# Point mutations in a nanobody against an SRPBCC family protein

Target, an SRPBCC family protein: MVWARTKLLIWDYVFEPVKEINISYTGPAPDKFYKKINELVRVVFNVPDAYVQEKEYSWEKTKDGERFSVGWEVNKILDTFSYITVEIDFSGFSVNNEGKVNMRIRPRLITEYPQDTVWQQNIIYEMTRRFWHNMFYHKKRMEYLNFAKELVTSFESSIKHFGEVLREGAQA

Starting nanobody (VHH): QVQLQESGGGLVQAGGSLRLSCAVSGITFSSADMYWYRQAPGKQRELVAIITSSGRTFYADSAKGRFTISRDNTKNTVYLQMDNLKPEDTAVYYCNAYTKKASYWGQGTQVTVSS

Structure prediction before any mutation:
């Protein structure tokens, strides 16, 4: 007998009902955000490189400047059942070391329950899992949501801080 | 006028410890996010640690497990406890205050770790 491996997923946006955070920057050296985002993802979320995946990289240079678009997916394991997933979209342009970037951050808390055995797939297991989730694990998920809010807010603030550092460097 | 004054740097042998301090005036310290940066000769300034206004801390990979950032809002001071120092930690250490409107830098304090 061969059973397909399945997972039950419960997820919430970290800032429900808001699905994403948007950051805009206009100023010098907008290209430097690429390296900074890579650094801050590791500093703030404190995850190994294997849990940071760069996606959809596009960097085009033209005679007048450059345009770029990069995505990241960051996964932070919290316990056996739960992890934070953060999707980051970064795009912008630079002309003569001056330009604009936009950044979208879409954080979610995901809880996965295993369904690897016949017992785990039956109605009694499902009802017991739903009861346990509602009665006992809900408090833990709320703690994780607050933790995720702190991490993402700190990440947002650190990105904005870097924007101010770039503006100061341009004056030097 | 905003002032940040670092202190506590110096010469120490490898494996030793130092505690840096940064006294802040001219801003509402309790609402500021505080950063420690360092710059070794010939290298770019790099982030070492962050402590937010709510007290949440973050560390660069080079600092994790050895450095501890803390703050005392009654003294308007942020600290960086550096343990198990290595020669590669030799740099000028800068504190930075971010008020959500602007950032402010201190003058830096030299840390030198001899082997």
């Amino acid at each position: 007998m061969v059973w397909a491996r399945t997972k039950l997923l419960i997820w919430d946006y970290v800032f429900e009902p808001v699905k994403e955070i948007n950051i805009s920057y206009t100023g010098p050296a907008p290209d430097k955000f690429y390296k900074k985002i890579n650094e801050l993802v590791r500093v703030v979320f404190n995850v190994p490189d294997a849990y940071v995946q760069e996606k959809e990289y596009s960097w085009e240079k033209t005679k007048d400047g450059e345009r770029f678009s990069v995505g990241w997916e960051v996964n932070k394991i919290l316990d056996t059942f739960s992890y934070i997933t953060v999707e980051i979209d970064f795009s912008g342009f630079s002309v003569n070391n001056e330009g604009k970037v936009n950044m979208r951050i879409r954080p979610r808390l995901i809880t996965e329950y295993p369904q690897d055995t016949v017992w785990q797939q039956n109605i009694i297991y499902e009802m017991t899992r739903r009861f346990w989730h509602n009665m006992f694990y809900h408090k833990k998920r709320m703690e994780y949501l607050n933790f995720a809010k702190e991490l993402v807010t700190s990440f947002e603030s650190s990105i904005k801080h870097f924007g101010e550092v770039l503006r100061e460097g341009a004056q030097a | 006028q905003v002032q940040l004054q670092e202190s506590g740097g110096g010469l120490v042998q490898a494996g030793g410890s130092l505690r840096l301090s940064c006294a802040v005036s001219g801003i509402t310290f309790s609402s500021a996010d505080m950063y420690w940066y360092r710059q070794a000769p010939g290298k770019q300034r790099e982030l070492v640690a962050i402590i937010t206004s709510s007290g949440r801390t973050f560390y660069a990979d080079s600092a994790k497990g050895r450095f501890t950032i803390s703050r005392d809002n009654t003294k308007n001071t942020v600290y960086l406890q550096m343990d198990n120092l290595k020669p590669e930690d030799t740099a000028v250490y800068y504190c930075n205050a971010y008020t959500k409107k602007a950032s402010y830098w201190g003058q830096g304090t030299q840390v030198t770790v001899s082997s």

The site is mostly helical, comprising target residues from F147 to E168 together with V43, V44 and the loop residue N46. The nanobody meets it with all three complementarity-determining regions (CDRs) and with framework residues Y37, K64 and W105. Numbering is sequential along each chain and follows no antibody scheme.

The structures are computed, so every effect on binding is a prediction, not a measurement. Each variant is made from and compared with the baseline, the best design up to that point.

## Variant 1: S103->P

Binder S103, in CDR3, hydrogen-bonds to target E168. With proline here, the variant underperforms the starting design by a wide margin in silico, and no reliable pose emerges. Proline removes the hydroxyl and constrains the backbone, either of which could unsettle this end of the loop.

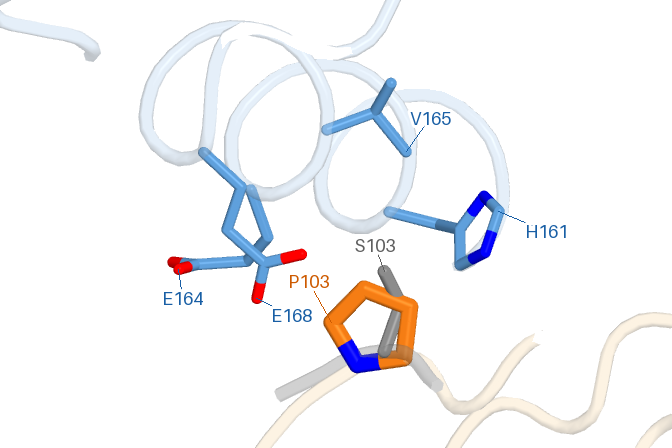
Binder S103->P, with the old side chain in gray, the new one in orange, and target H161, E164, V165 and E168 in blue. In every panel, a dashed line is a polar contact in that particular model; the text goes by what most predictions agree on, which may be fewer bonds.

## Variant 2: K100->S

Serine replaces binder K100, a CDR3 residue that only grazes target S157. The mutation is predicted to impair binding severely, leaving the nanobody without a well-defined position. So slight a contact does not explain a loss this large.

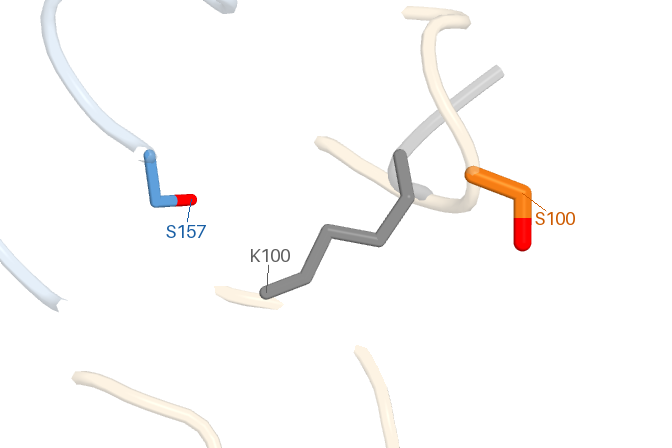
Binder K100->S beside target S157.

## Variant 3: Y35->E

Binder Y35, in CDR1, hydrogen-bonds to target S158 and rests against target H161. The glutamate variant strongly underperforms in silico, and its complex cannot be modelled with confidence. Glutamate can accept a hydrogen bond, but it probably cannot replace an aromatic ring against the histidine, and its charge may be costly to bury.

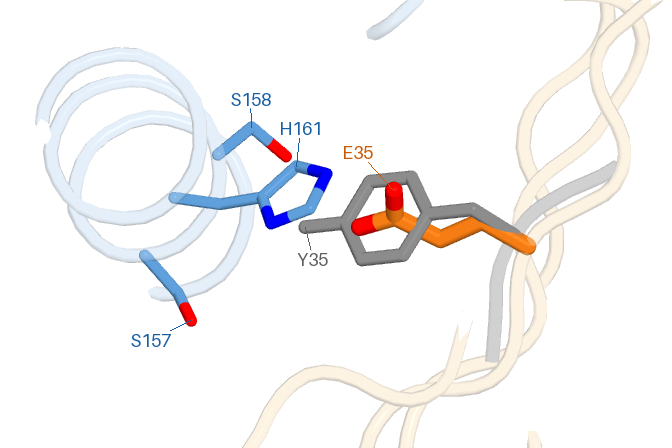
Binder Y35->E, laid onto the baseline pose, with target S157, S158 and H161.

## Variant 4: R56->L

In CDR2, binder R56 lies against target F147 and forms a salt bridge with target E150. Changing it to leucine is predicted to impair binding greatly. No dependable pose results. Leucine is shorter and uncharged, so it likely gives up the reach to F147 along with the ion pair.

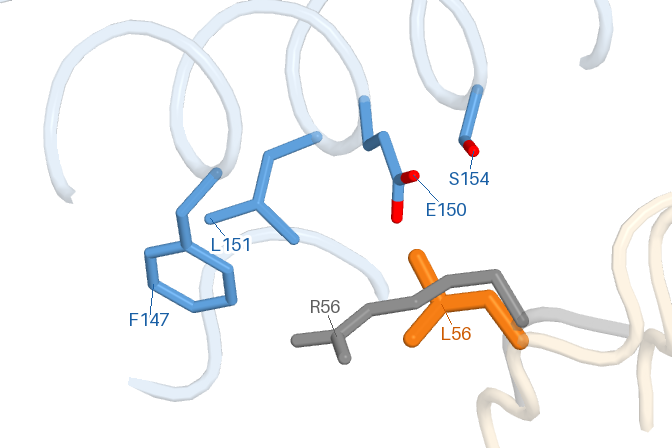
Binder R56->L with target F147, E150, L151 and S154.

## Variant 5: Y35->T

Threonine takes the place of binder Y35, the partner of target S158 and H161. In silico, this variant underperforms heavily and has no convincing bound arrangement. Threonine keeps a hydroxyl but holds it close to the backbone. Taken with glutamate, it suggests that tyrosine's length and ring matter more than polarity alone.

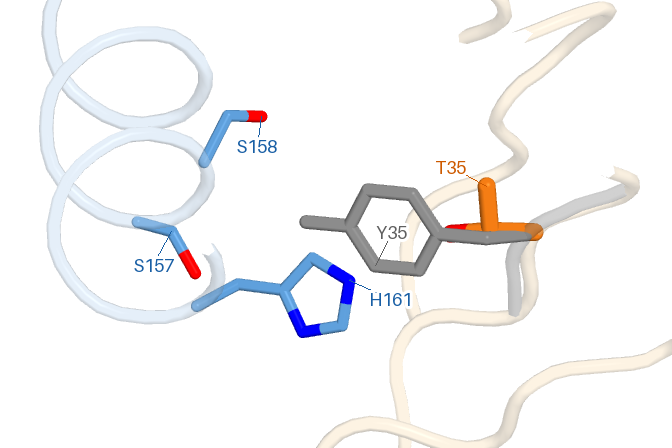
Binder Y35->T, superposed on the baseline pose, near target S157, S158 and H161.

## Variant 6: F58->W

Binder F58, in CDR2, nestles among target V43, V44, L151 and S154, bridging two helical segments. Tryptophan at this position is predicted to impair binding sharply, and the pose becomes uncertain. Both side chains are aromatic, so the likely problem is fit: the larger indole may crowd a mostly nonpolar patch that accommodates a phenyl ring.

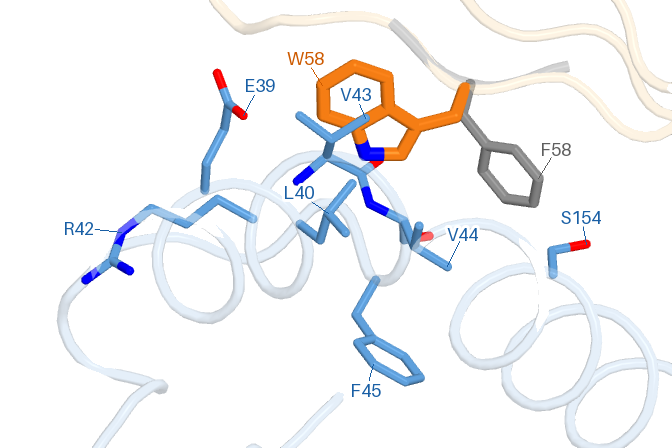
Binder F58->W, laid onto the baseline pose, among target residues including L40, V43, V44 and S154.

## Variant 7: N96->H

Binder N96, in CDR3, makes only marginal contact with target H161. The histidine variant underperforms markedly in silico and yields no trustworthy pose. Because binder Y35, Y37 and Y98 already surround H161, there may be no room for another ring.

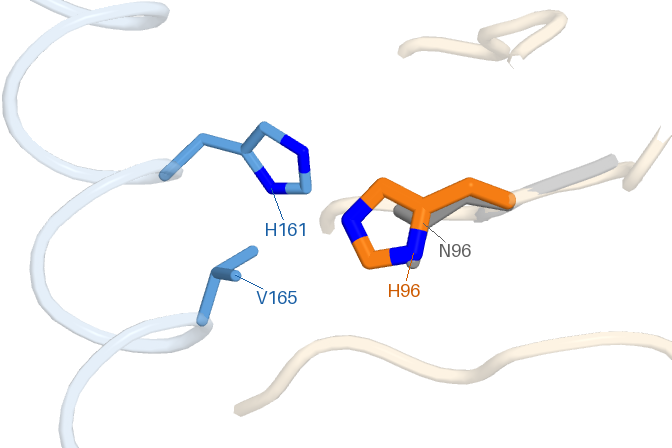
Binder N96->H, placed on the baseline pose, with target H161 and V165.

## Variant 8: Y98->F

Binder Y98, in CDR3, sits against target K160 and H161, and phenylalanine removes only its hydroxyl. This variant outperforms the starting design by a wide margin in silico and becomes the baseline. F98 keeps both contacts and also meets target E164. The hydroxyl makes no hydrogen bond to the target, so removing it may lower the cost of shedding water and let the ring settle closer to the helix.

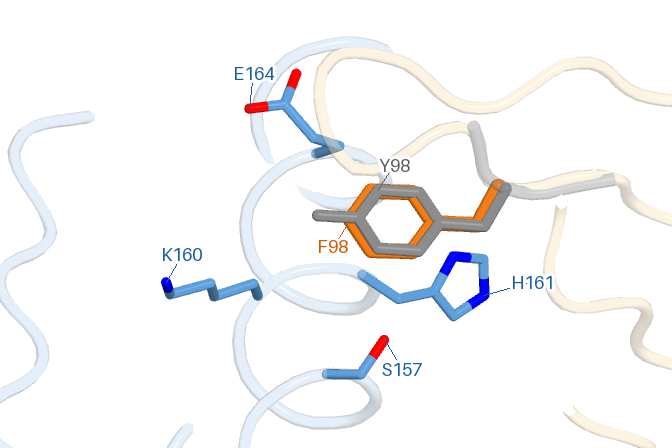
Binder Y98->F with target S157, K160, H161 and E164.

## Variant 9: T52->N

Asparagine replaces binder T52, a CDR2 residue that just brushes target S154. The mutation is predicted to improve binding and is carried forward, making Y98->F/T52->N the baseline. N52 hydrogen-bonds to S154, probably because its amide extends farther from the backbone than the threonine hydroxyl does.

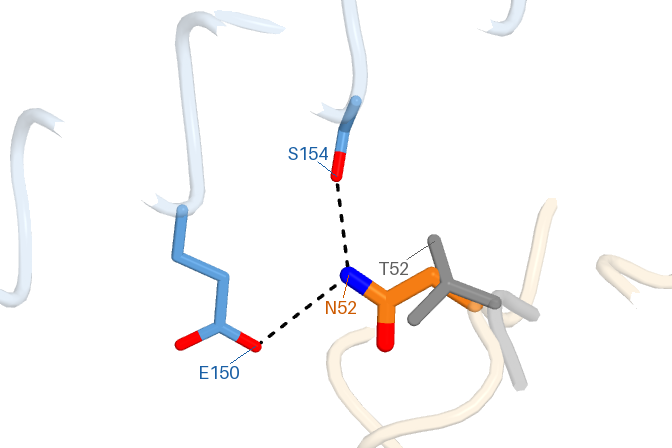
Binder T52->N beside target E150 and S154.

## Variant 10: S103->P

In the current baseline, binder S103 only skims target H161, E164, V165 and E168. With proline introduced on this background, the variant underperforms in silico. P103 presses against E164 and V165, and binder N96 gains a hydrogen bond to H161. These added contacts do not account for the decline, which may instead reflect backbone restriction or the missing hydroxyl.

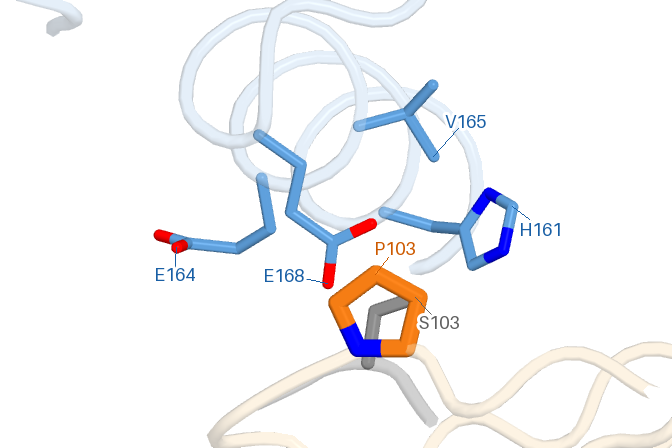
Binder S103->P with target H161, E164, V165 and E168.

## Variant 11: K101->D

Aspartate reverses the charge of binder K101, a CDR3 residue in faint contact with target E164. Predicted binding is essentially unchanged, and the baseline keeps lysine. D101 only grazes target K160 and E164, which suggests that neither charge engages them closely enough to matter.

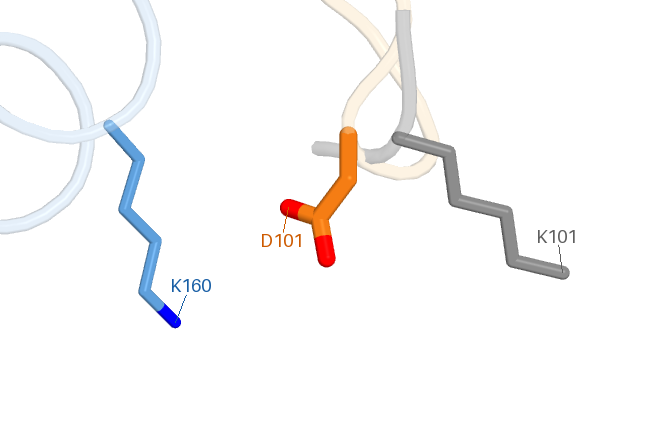
Binder K101->D near target K160.

## Variant 12: F98->D

Binder F98 lies against target S157, K160 and H161 in the current baseline. Exchanging it for aspartate is predicted to impair binding drastically, and no reliable complex is obtained. A short, charged side chain probably cannot cover the surface that the ring occupies. This reading agrees with the preference for phenylalanine over the more polar tyrosine.

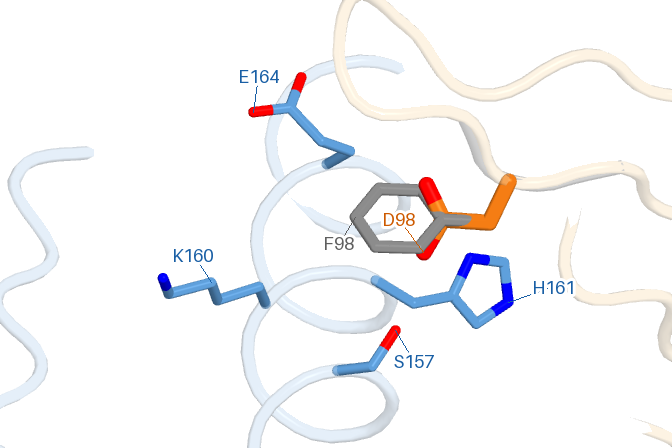
Binder F98->D, laid onto the baseline pose, with target S157, K160, H161 and E164.

## Variant 13: S54->K

Binder S54, in CDR2, sits at the edge of contact with target E150. The lysine variant performs on a par with the baseline in silico and is not retained. K54 has the same glancing contact and forms no salt bridge, perhaps because its flexible side chain stays in solvent.

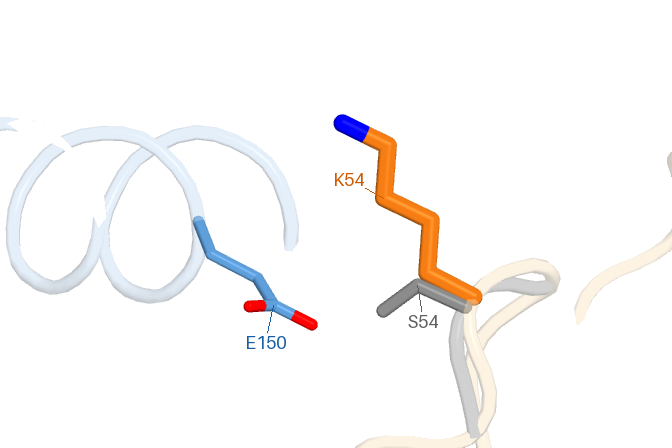
Binder S54->K beside target E150.

## Variant 14: S103->Y

Tyrosine replaces binder S103, which lightly touches target H161, E164, V165 and E168. The variant underperforms severely in silico. Y103 leans on E164 and E168, and binder N96 gains a hydrogen bond to H161. As with proline, closer contact brings no benefit. The bulky ring may crowd the helix or shield the two glutamates from water.

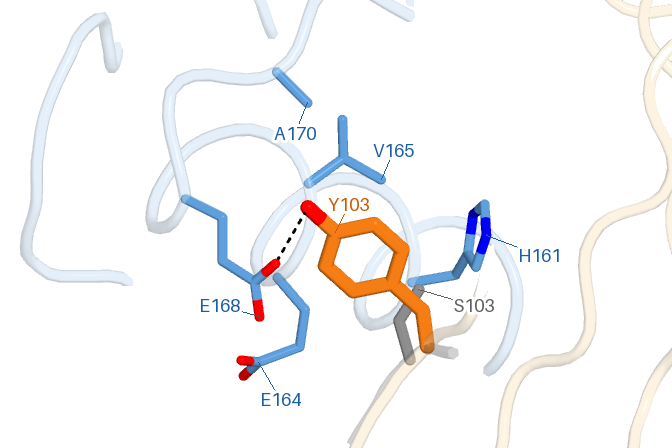
Binder S103->Y with target H161, E164, V165, E168 and A170.

## Variant 15: Y59->H

In CDR2, binder Y59 scarcely reaches target V43. Histidine here is predicted neither to improve nor to impair binding appreciably, so tyrosine stays. H59 is just as loosely engaged with V43, consistent with a peripheral role next to the closely fitted binder F58.

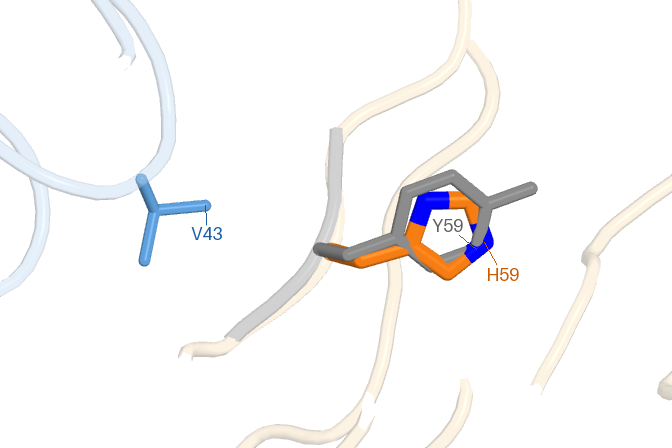
Binder Y59->H near target V43.

## Variant 16: S103->T

Threonine adds a methyl group to binder S103, a loose neighbor of target H161, E164, V165 and E168. In silico, the variant roughly matches the baseline, which keeps serine. T103 hydrogen-bonds to H161 and rests against E164 and V165, while binder Y35 loses its hydrogen bond to target S158. The gains and the loss may cancel, and a small hydroxyl-bearing residue appears to suit the position.

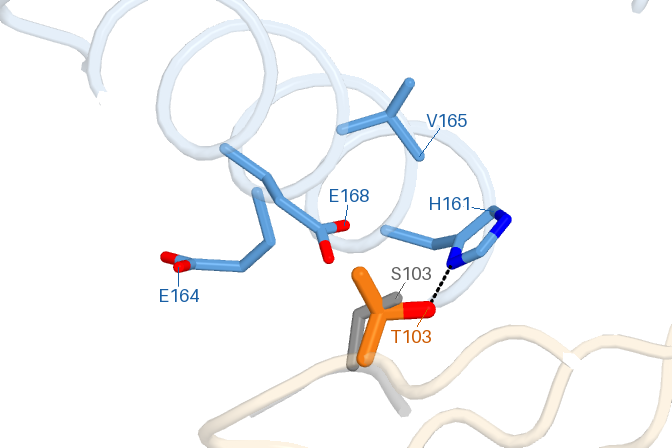
Binder S103->T with target H161, E164, V165 and E168.

## Variant 17: Y35->R

Arginine replaces binder Y35, which hydrogen-bonds to target S158 and lies against target H161. The mutation is predicted to impair binding strongly, with no credible pose. Arginine has ample reach, but it is flexible and charged. Together with glutamate and threonine, it points to a need for a neutral aromatic side chain, although these variants do not separate the ring's role from the hydroxyl's.

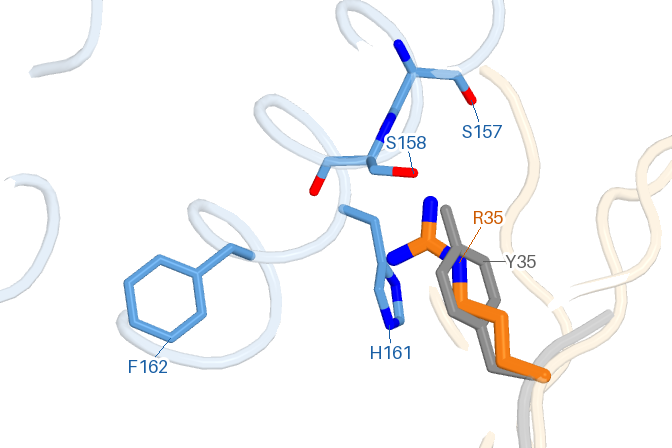
Binder Y35->R, superposed on the baseline pose, with target S157, S158, H161 and F162.

## Y98->F/T52->N

The best design overall carries Y98->F/T52->N. It far outperforms the starting nanobody in silico, and its interface is predicted with confidence.

Final sequence: QVQLQESGGGLVQAGGSLRLSCAVSGITFSSADMYWYRQAPGKQRELVAIINSSGRTFYADSAKGRFTISRDNTKNTVYLQMDNLKPEDTAVYYCNAFTKKASYWGQGTQVTVSS

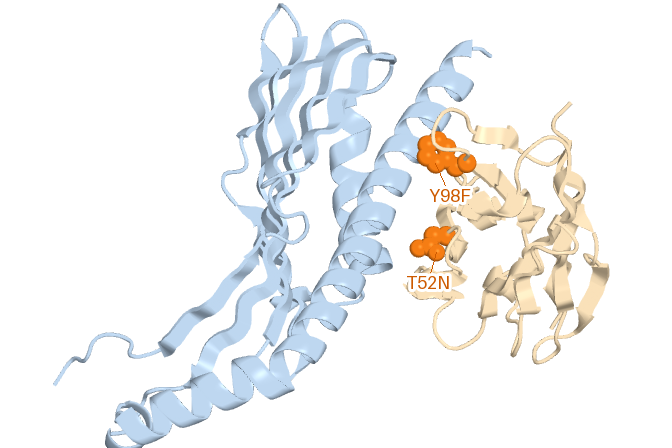
The whole final complex, with the target in pale blue, the binder in pale orange, and the side chains of binder F98 and N52 as orange spheres.

## What the target wants from a binder

The predictions favor closely fitted aromatic rings at two places. Target H161 is surrounded by binder Y35, Y37 and F98, with the smaller N96 alongside. Among the residues tried, position 98 does best with phenylalanine and position 35 with tyrosine. At the patch formed by target V43, V44 and L151, binder position 58 favors phenylalanine over tryptophan, and binder L47 also rests against V43.

Around these rings, the predictions favor polar side chains that reach their partners: binder N52 for target S154, and binder R56 for target E150 and F147. The model also has binder D33, K64 and W105 hydrogen-bonding to target S157, N46 and E168, respectively, although these residues, like Y37 and L47, are untested. Binder position 103 is best kept as serine or threonine, while positions 54, 59 and 101 accept the mutations tried without gain.

The predictions disfavor charge at binder positions 35 and 98, shortening residue 35, added bulk at 58 or 96, leucine at 56, and proline or tyrosine at 103. They also disfavor K100->S, so a binder residue with little target contact cannot be assumed free to change.